We started from a helical minibinder of 71 residues, modelled against a DUF2541 domain-containing protein from Vibrio, with its first helix making most of the contact.

The target sequence was: MFMMKPSYYVIPMLIAFNVHAADSQCDVISSQLHDVSNGSEAVEHSGGYSVRDNPPIRCAEVVFKTKQSYDKVVAWMNDDFTAIYVDGSEVTSNMVRFREDDVQAGYVKIKANQPISAYVCFGQSSIPINKIECSVQ

The starting design was: MNLTIYNEFLVSSAIRKVVKEAVASGNFDTLKDKAKEAIEKVFEERGLSEEDLEELLEKVMEDVDAFIEAQ

The predicted pose of the binder on its target:
Amino acid sequence: MFMMKPSYYVIPMLIAFNVHAADSQCDVISSQLHDVSNGSEAVEHSGGYSVRDNPPIRCAEVVFKTKQSYDKVVAWMNDDFTAIYVDGSEVTSNMVRFREDDVQAGYVKIKANQPISAYVCFGQSSIPINKIECSVQ
Amino acid sequence: MNLTIYNEFLVSSAIRKVVKEAVASGNFDTLKDKAKEAIEKVFEERGLSEEDLEELLEKVMEDVDAFIEAQ
């Protein structure tokens, strides 16, 4: 069970019109980084070839809480998280998944001030993530 | 259908790109076609099954329709 996260209602195809308010009502409590292998390829250089691994897809298990309750369509939450890389660059999330127990008929019920876990992927990067922020509204 | 996390990410990234372009232009007339083409390209490049492609497209097209109506 804990080695595999079911992907039930992650609809990876829509980016909601999320207006990220300056006074976001969302706090990330903790995150556990989880790099996903992205294969390897031959790299040509003077005098031959070498093999290098592609940069991983940067993912994380994120525990967060909100100041308000929400009953949200999971498909609309794909870009509700932001990774800030160690070089200061930022990327919004591209894939968000919730535990099966927290999703019913494609909706996640988020209770105010009650921590909830999400599995979040941002993108391929050779630069590590420094921190993750949320902007769920 | 059981896509790996890696393949799900590639699909999500491809769709997100075409949706962002439609939002930026305000033009949704070709969004469904572009989304379908983007997903098909990922499936072809990854050697994923035609059965999984058909299942995914059905879901995606419903979501894209709902997204366009909400605009």

Along that helix, the binder's Ile5, Tyr6 and Phe9 covered a largely nonpolar patch that included the target's Val36, Ile57, Tyr119 and Cys121. Further along, the binder's Ser12, Ser13 and Arg16 made hydrogen bonds around the target's Asn94, while its third helix rested against the target's Met13 and Phe17. All the structures and binding effects here came from computation, and none from measurement.

In the first mutant, we changed the binder's phenylalanine 9 to tyrosine and serine 13 to valine. The phenylalanine had lain against the target's Ile57, Asn94 and Cys121 through Gly123, and the serine had hydrogen-bonded to Asn94. Under these edits, predicted binding was better, and both were carried forward. Tyr9 kept most of the ring's contacts, reached the target's Met95 and hydrogen-bonded to Asn94, against which Val13 now packed. The binder also shifted, bringing its Ala66 onto the target's Tyr107. The tyrosine may have taken over the serine's polar role, although neither edit was tested alone.

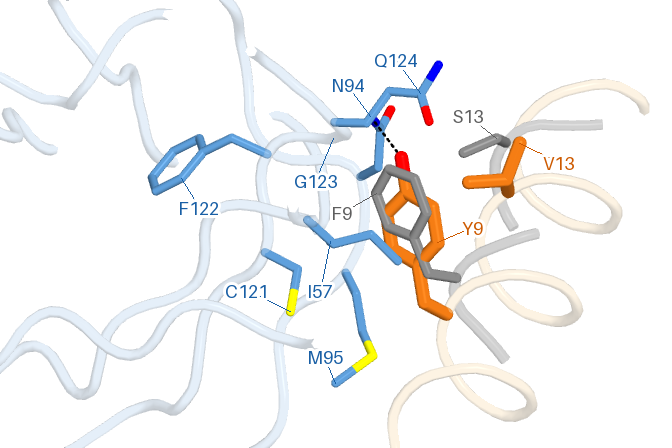
Phenylalanine 9 to tyrosine and serine 13 to valine, with old side chains gray, new ones orange, and target residues including Ile57, Asn94 and Met95 blue. These views use one predicted model apiece and draw its polar contacts as dashes; the text follows the consensus of the predictions, so the two can differ.

Next came glutamate 8 to lysine, at a residue that had formed a salt bridge with the target's Arg97. The predicted effect on binding was strongly detrimental, and the mutant could not be placed reliably on the target. The likely reason was that an attraction had become a repulsion between positive charges.

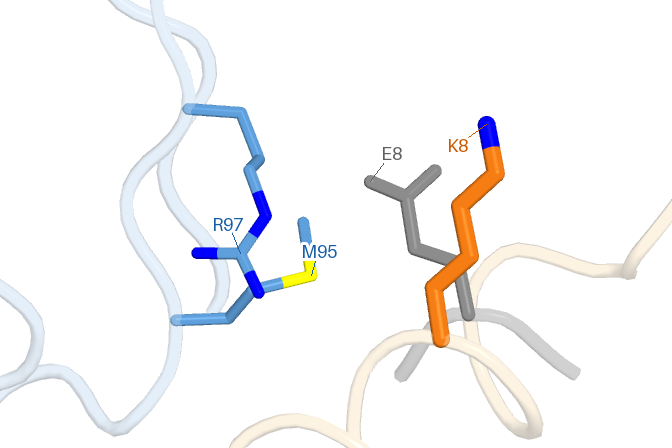
Glutamate 8 to lysine, beside the target's Met95 and Arg97.

We then combined valine 13 to leucine with alanine 66 to lysine. The old residues had touched the target's Asn94 and Tyr107, respectively. With these edits made, the best design so far remained the better predicted binder. No dependable pose emerged; either longer side chain might have crowded the interface.

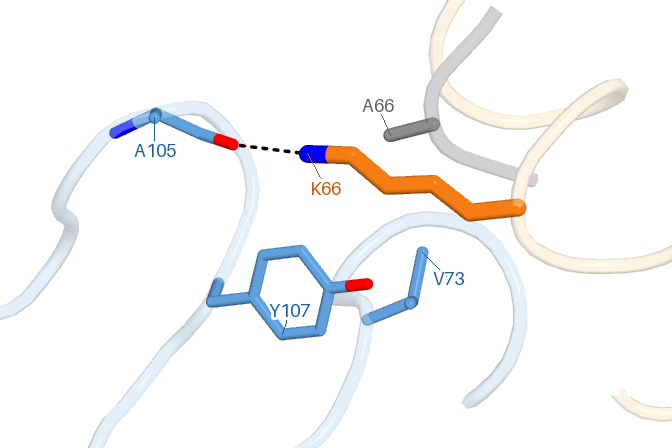
Alanine 66 to lysine, near the target's Val73, Ala105 and Tyr107.

Another mutant carried isoleucine 15 to leucine, aspartate 63 to leucine and phenylalanine 67 to valine. The isoleucine and phenylalanine had leaned on the target's Trp76, while the aspartate had grazed its Val73, Trp76 and Gly106. When we introduced these edits, we saw much tighter predicted binding, and this became the best design so far. In a shifted pose, Leu15 had no consistent contact, Leu63 met the target's Val74 and Gly106, and Val67 lay against its Trp76. Reshaping the packing around that tryptophan may have let the helices settle better.

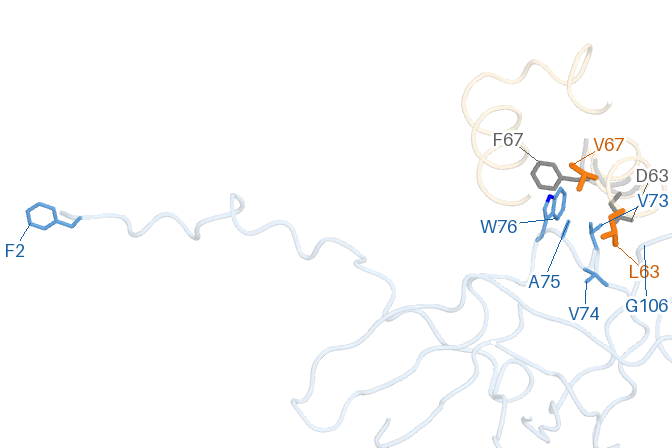
Aspartate 63 to leucine and phenylalanine 67 to valine, with the target's Val74, Trp76 and Gly106.

From there we changed leucine 63 to aspartate, restoring the original residue where the leucine had contacted the target's Val74 and Gly106. Under this edit, modelled binding was better, so we kept it. Asp63 only brushed the target's Val73, Ala75 and Gly106, which did not explain the gain. The result did suggest that the preceding improvement had come from Leu15, Val67 or both.

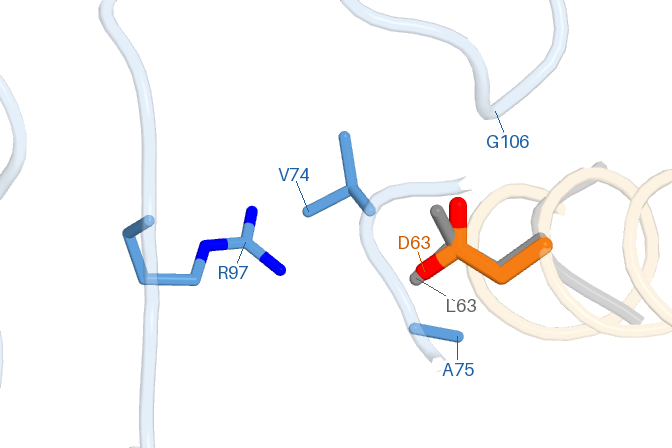
Leucine 63 to aspartate, near the target's Val74, Ala75, Arg97 and Gly106.

The next mutant joined isoleucine 5 to lysine, arginine 16 to methionine and glutamate 62 to tyrosine. On the target, the isoleucine had covered Val36 and Tyr119, the arginine had lain along Asn78 and Asn94, and the glutamate had skimmed Ala105 and Gly106. The computed effect on binding was severely detrimental, leaving the pose uncertain. A charge on the nonpolar patch was one plausible cause, and losing the arginine another.

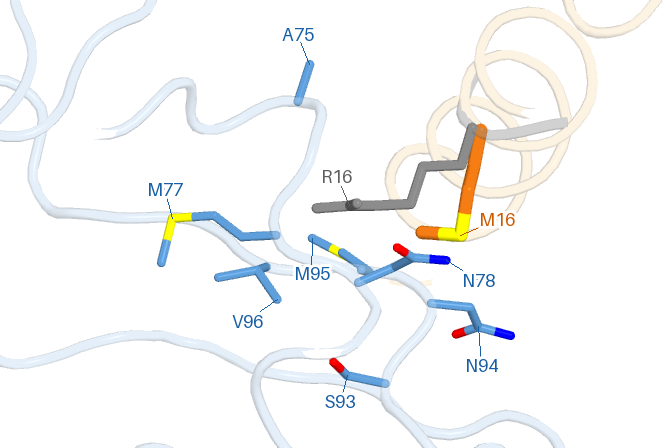
Arginine 16 to methionine, overlaid on the earlier design's pose near the target's Asn78 and Asn94.

We also tried glutamate 69 to tryptophan, where the glutamate had just reached the target's Tyr107. With this edit made, the best design so far was the better predicted binder by a wide margin. The tryptophan made the same glancing contact, so the contacts left this loss unexplained.

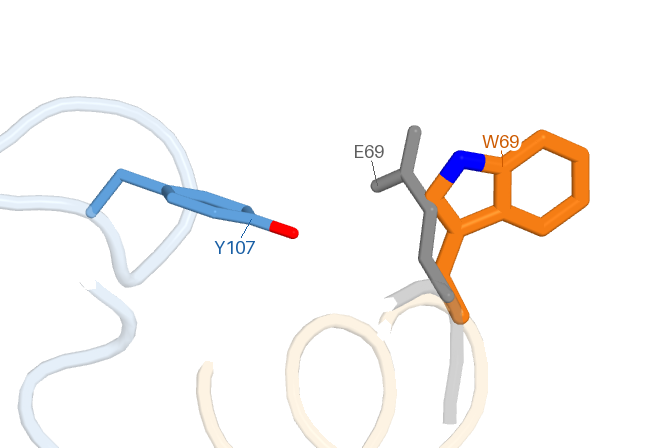
Glutamate 69 to tryptophan, beside the target's Tyr107.

Then came tyrosine 6 to asparagine with tyrosine 9 to phenylalanine. Tyr6 had rested on the target's Asn38 and Ile57, next to Tyr9 with its hydrogen bond to the target's Asn94. On introducing the pair, we saw far looser predicted binding and no trustworthy pose. One edit removed a ring and the other a hydroxyl, and either loss could have mattered.

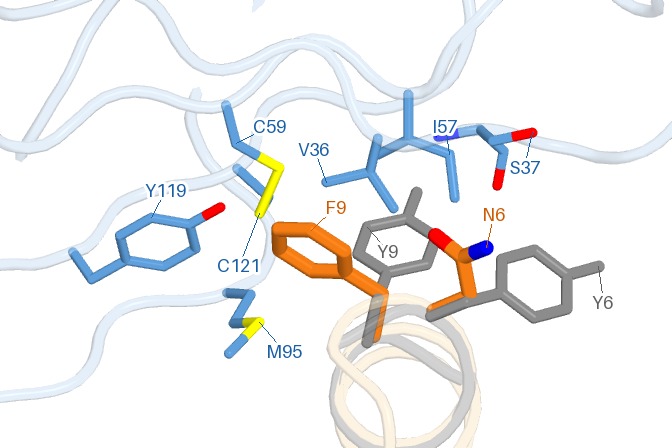
Tyrosine 6 to asparagine and tyrosine 9 to phenylalanine, overlaid on the earlier design's pose near the target's Ile57, Met95 and Cys121.

We next paired tyrosine 6 to valine with alanine 66 to glutamine. The tyrosine had contacted the target's Asn38 and Ile57, and the alanine had nestled against its Val73, Gly106 and Tyr107. Under these edits, computed binding was far worse, with no clear placement. Valine may have been too short to replace the ring, or glutamine too large for the alanine's place.

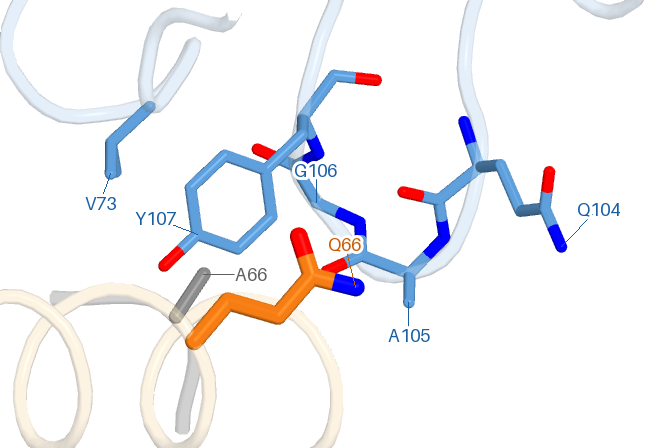
Alanine 66 to glutamine, overlaid on the earlier design's pose near the target's Val73, Gly106 and Tyr107.

A single edit, arginine 16 to valine, replaced the side chain lying along the target's Asn78 and Asn94. Its effect on predicted binding was strongly detrimental. Valine still touched Asn78 but no longer Asn94, suggesting that arginine's reach, its charged tip or both were important.

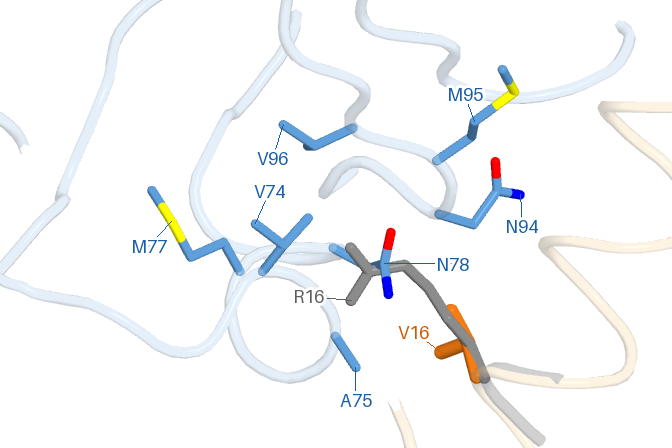
Arginine 16 to valine, with the target's Asn78, Asn94 and Met95.

One helical turn along, we changed lysine 20 to asparagine, where the lysine had made a salt bridge with the target's Asp79. Once the edit was in, the best design so far remained much the stronger binder in the prediction. The shorter, neutral asparagine found no lasting partner, so the missing charge pair probably accounted for the loss.

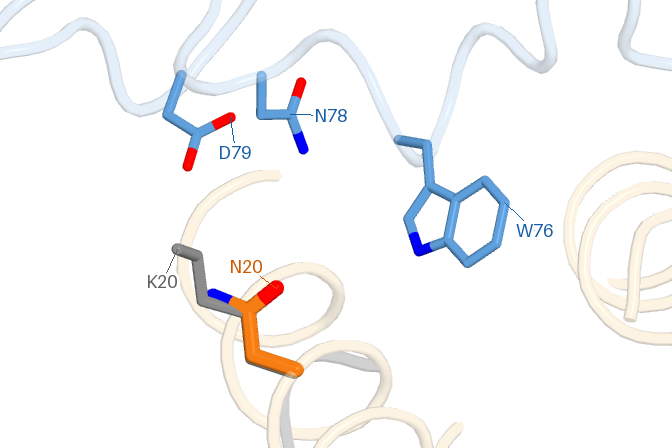
Lysine 20 to asparagine, near the target's Trp76, Asn78 and Asp79.

Another mutant combined glutamate 8 to tryptophan, valine 13 to arginine and arginine 16 to asparagine. On the target, the glutamate had engaged Met95 and Arg97, the valine Asn94, and the arginine Asn78 and Asn94. When we introduced these edits, we saw much looser modelled binding. The pose was unresolved, but giving up the salt bridge and disturbing the packing around Asn94 were both plausible causes.

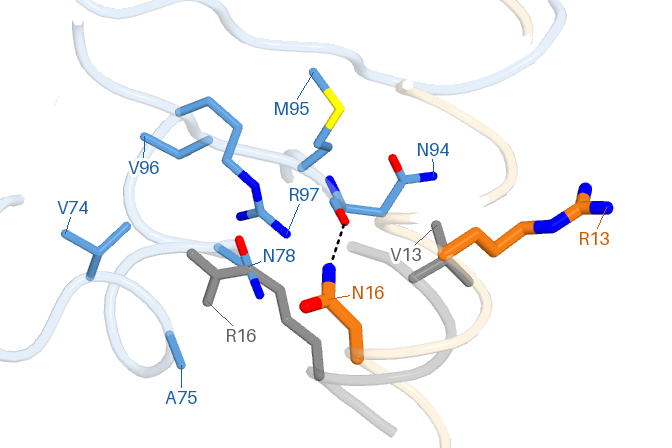
Arginine 16 to asparagine and valine 13 to arginine, with the target's Asn78, Asn94 and Arg97.

Next were valine 13 to alanine and arginine 16 to lysine. Both old residues had touched the target's Asn94, and the arginine also its Asn78. Under these edits, predicted binding was far worse. Yet those contacts survived, and Lys16 added hydrogen bonds to the target's Thr92, Asn94 and the backbone of Ser93. The contacts did not explain the result, a reminder that extra hydrogen bonds need not improve a design.

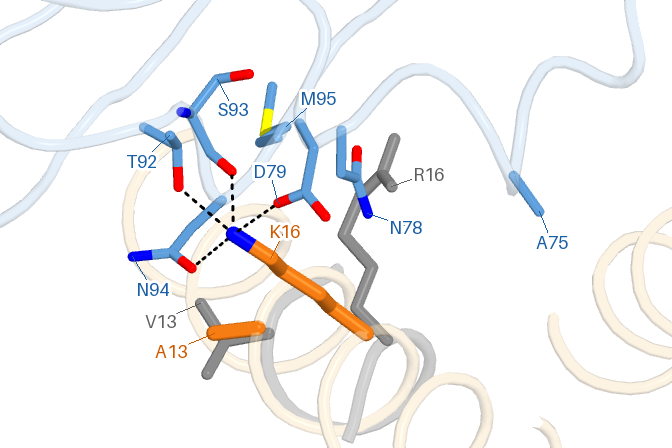
Arginine 16 to lysine and valine 13 to alanine, near the target's Asn78, Thr92, Ser93 and Asn94.

We then changed valine 13 to alanine, leucine 15 to isoleucine and aspartate 63 to histidine. The valine had met the target's Asn94, the leucine had lacked a regular partner, and the aspartate had grazed the target's Val73, Ala75 and Gly106. The effect on computed binding was heavily detrimental. Without a reliable pose, we could not trace it to any one edit.

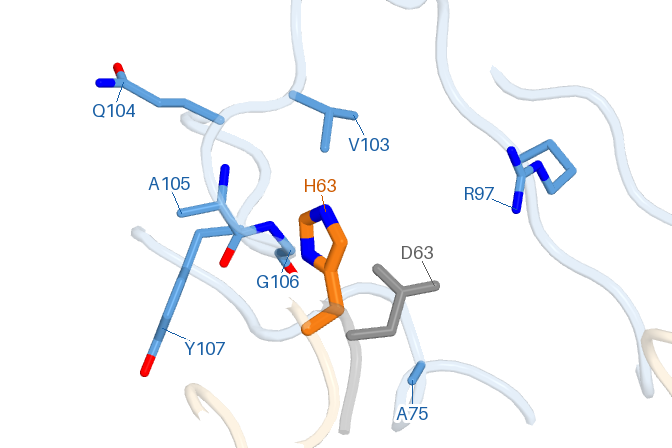
Aspartate 63 to histidine, overlaid on the earlier design's pose near the target's Ala75, Arg97 and Gly106.

Serine 12 to threonine came together with glutamate 62 to serine. Ser12 had sat against the target's Met95, and Glu62 had lightly touched its Ala105 and Gly106. With both edits made, the best design so far was expected to be the far better binder. The contacts were unchanged and offered no explanation, though threonine's branched side chain generally suits a helix poorly.

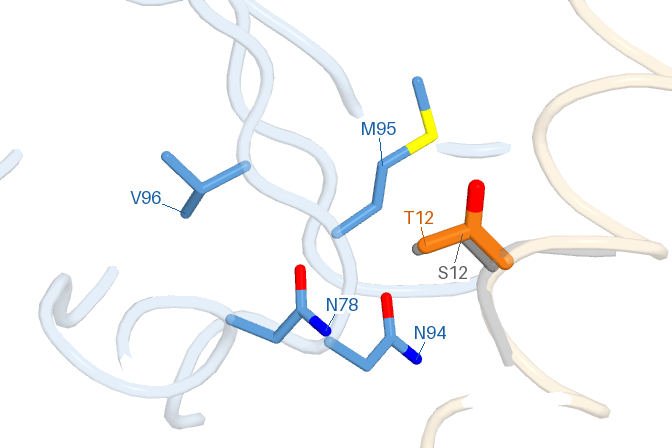
Serine 12 to threonine, beside the target's Asn94, Met95 and Val96.

The next mutant carried tyrosine 6 to asparagine, aspartate 63 to asparagine and alanine 66 to leucine. On the target, the tyrosine had covered Asn38 and Ile57, the aspartate had skimmed the surface around Ala75, and the alanine had fitted against Val73, Gly106 and Tyr107. On introducing these edits, we saw far weaker predicted binding and no convincing pose. A lost ring at binder position 6 and added bulk at 66 were again possible causes.

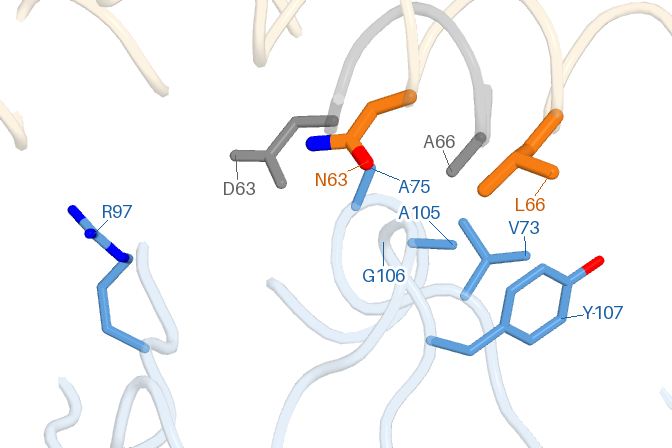
Alanine 66 to leucine and aspartate 63 to asparagine, with the target's Val73, Ala75, Gly106 and Tyr107.

We changed isoleucine 5 to glutamate alone, where the isoleucine had packed against the target's Val36 and Tyr119. Under this edit, modelled binding was much worse. The glutamate hydrogen-bonded to the target's His34 and kept Val36, but left Tyr119. As the binder shifted, its Tyr9 lost the target's Gly123 and its Val13 lost the target's Asn94. A charge on this nonpolar patch apparently unsettled packing further along the helix.

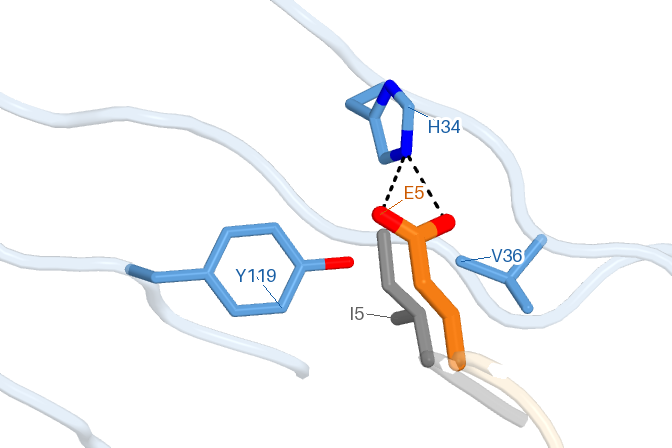
Isoleucine 5 to glutamate, with the target's His34, Val36 and Tyr119.

We also combined arginine 16 to lysine, valine 19 to alanine and glutamate 69 to lysine. The arginine had contacted the target's Asn78 and Asn94, while the valine and glutamate had grazed its Trp76 and Tyr107, respectively. The predicted effect on binding was strongly detrimental. Lys16 formed a salt bridge with the target's Asp79 and hydrogen bonds to its Asn94 and Ser93 backbone, but Ala19 and Lys69 held no stable contact. The pose moved, and the binder's Ala66 lost the target's Gly106, so the lost packing may have outweighed the new polar contacts.

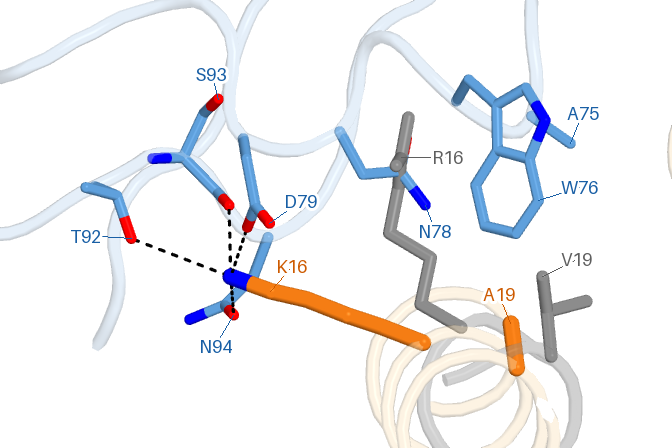
Arginine 16 to lysine and valine 19 to alanine, near the target's Trp76, Asp79, Ser93 and Asn94.

The best design overall was therefore the mutant in which Asp63 had been restored. It differed from the start by phenylalanine 9 to tyrosine, serine 13 to valine, isoleucine 15 to leucine and phenylalanine 67 to valine. Its interface was modelled with confidence, and its predicted binding was far better than that of the starting design.

Its sequence was: MNLTIYNEYLVSVALRKVVKEAVASGNFDTLKDKAKEAIEKVFEERGLSEEDLEELLEKVMEDVDAVIEAQ

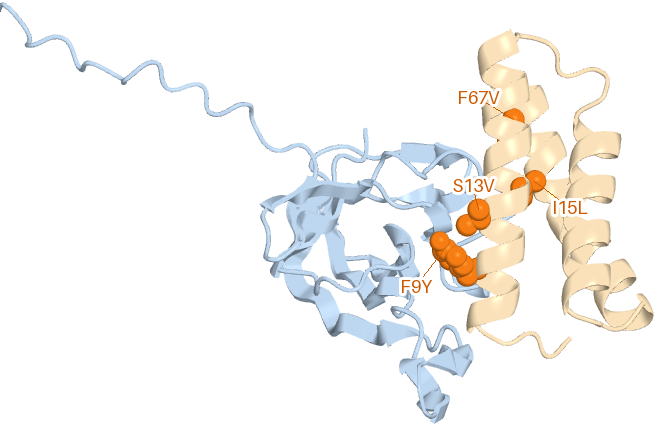
The whole final complex, with the target pale blue, the binder pale orange and the side chains that differ from the start as orange spheres.

What the predictions favored was an interface carried mainly by the binder's first helix. They preferred a nonpolar Ile5 on the target's Val36 and Tyr119, and the rings of Tyr6 and Tyr9 around the target's Ile57, with Tyr9 also hydrogen-bonding to the target's Asn94. They favored an acidic Glu8 opposite the target's Arg97, a basic Lys20 opposite its Asp79, and a long Arg16 across its Asn78 and Asn94. Single edits gave the clearest support at binder positions 5, 8, 16 and 20.

Around these, the favored design used compact side chains: Ser12 on the target's Met95, Val13 on its Asn94, Val23 on its Trp76, and Ala66 against its Val73, Gly106 and Tyr107. That evidence was weaker, since Val23 was never varied and the others changed only alongside other edits, as did the binder's Leu15 and Val67.

The predictions argued against putting a charge at binder position 5, breaking either salt bridge or shortening Arg16, and more tentatively against removing the ring at 6 or enlarging 66. Even at the edge of the interface, they preferred the binder's acidic Asp63 and Glu69 to leucine and tryptophan, so adding nonpolar bulk was no sure route to tighter predicted binding.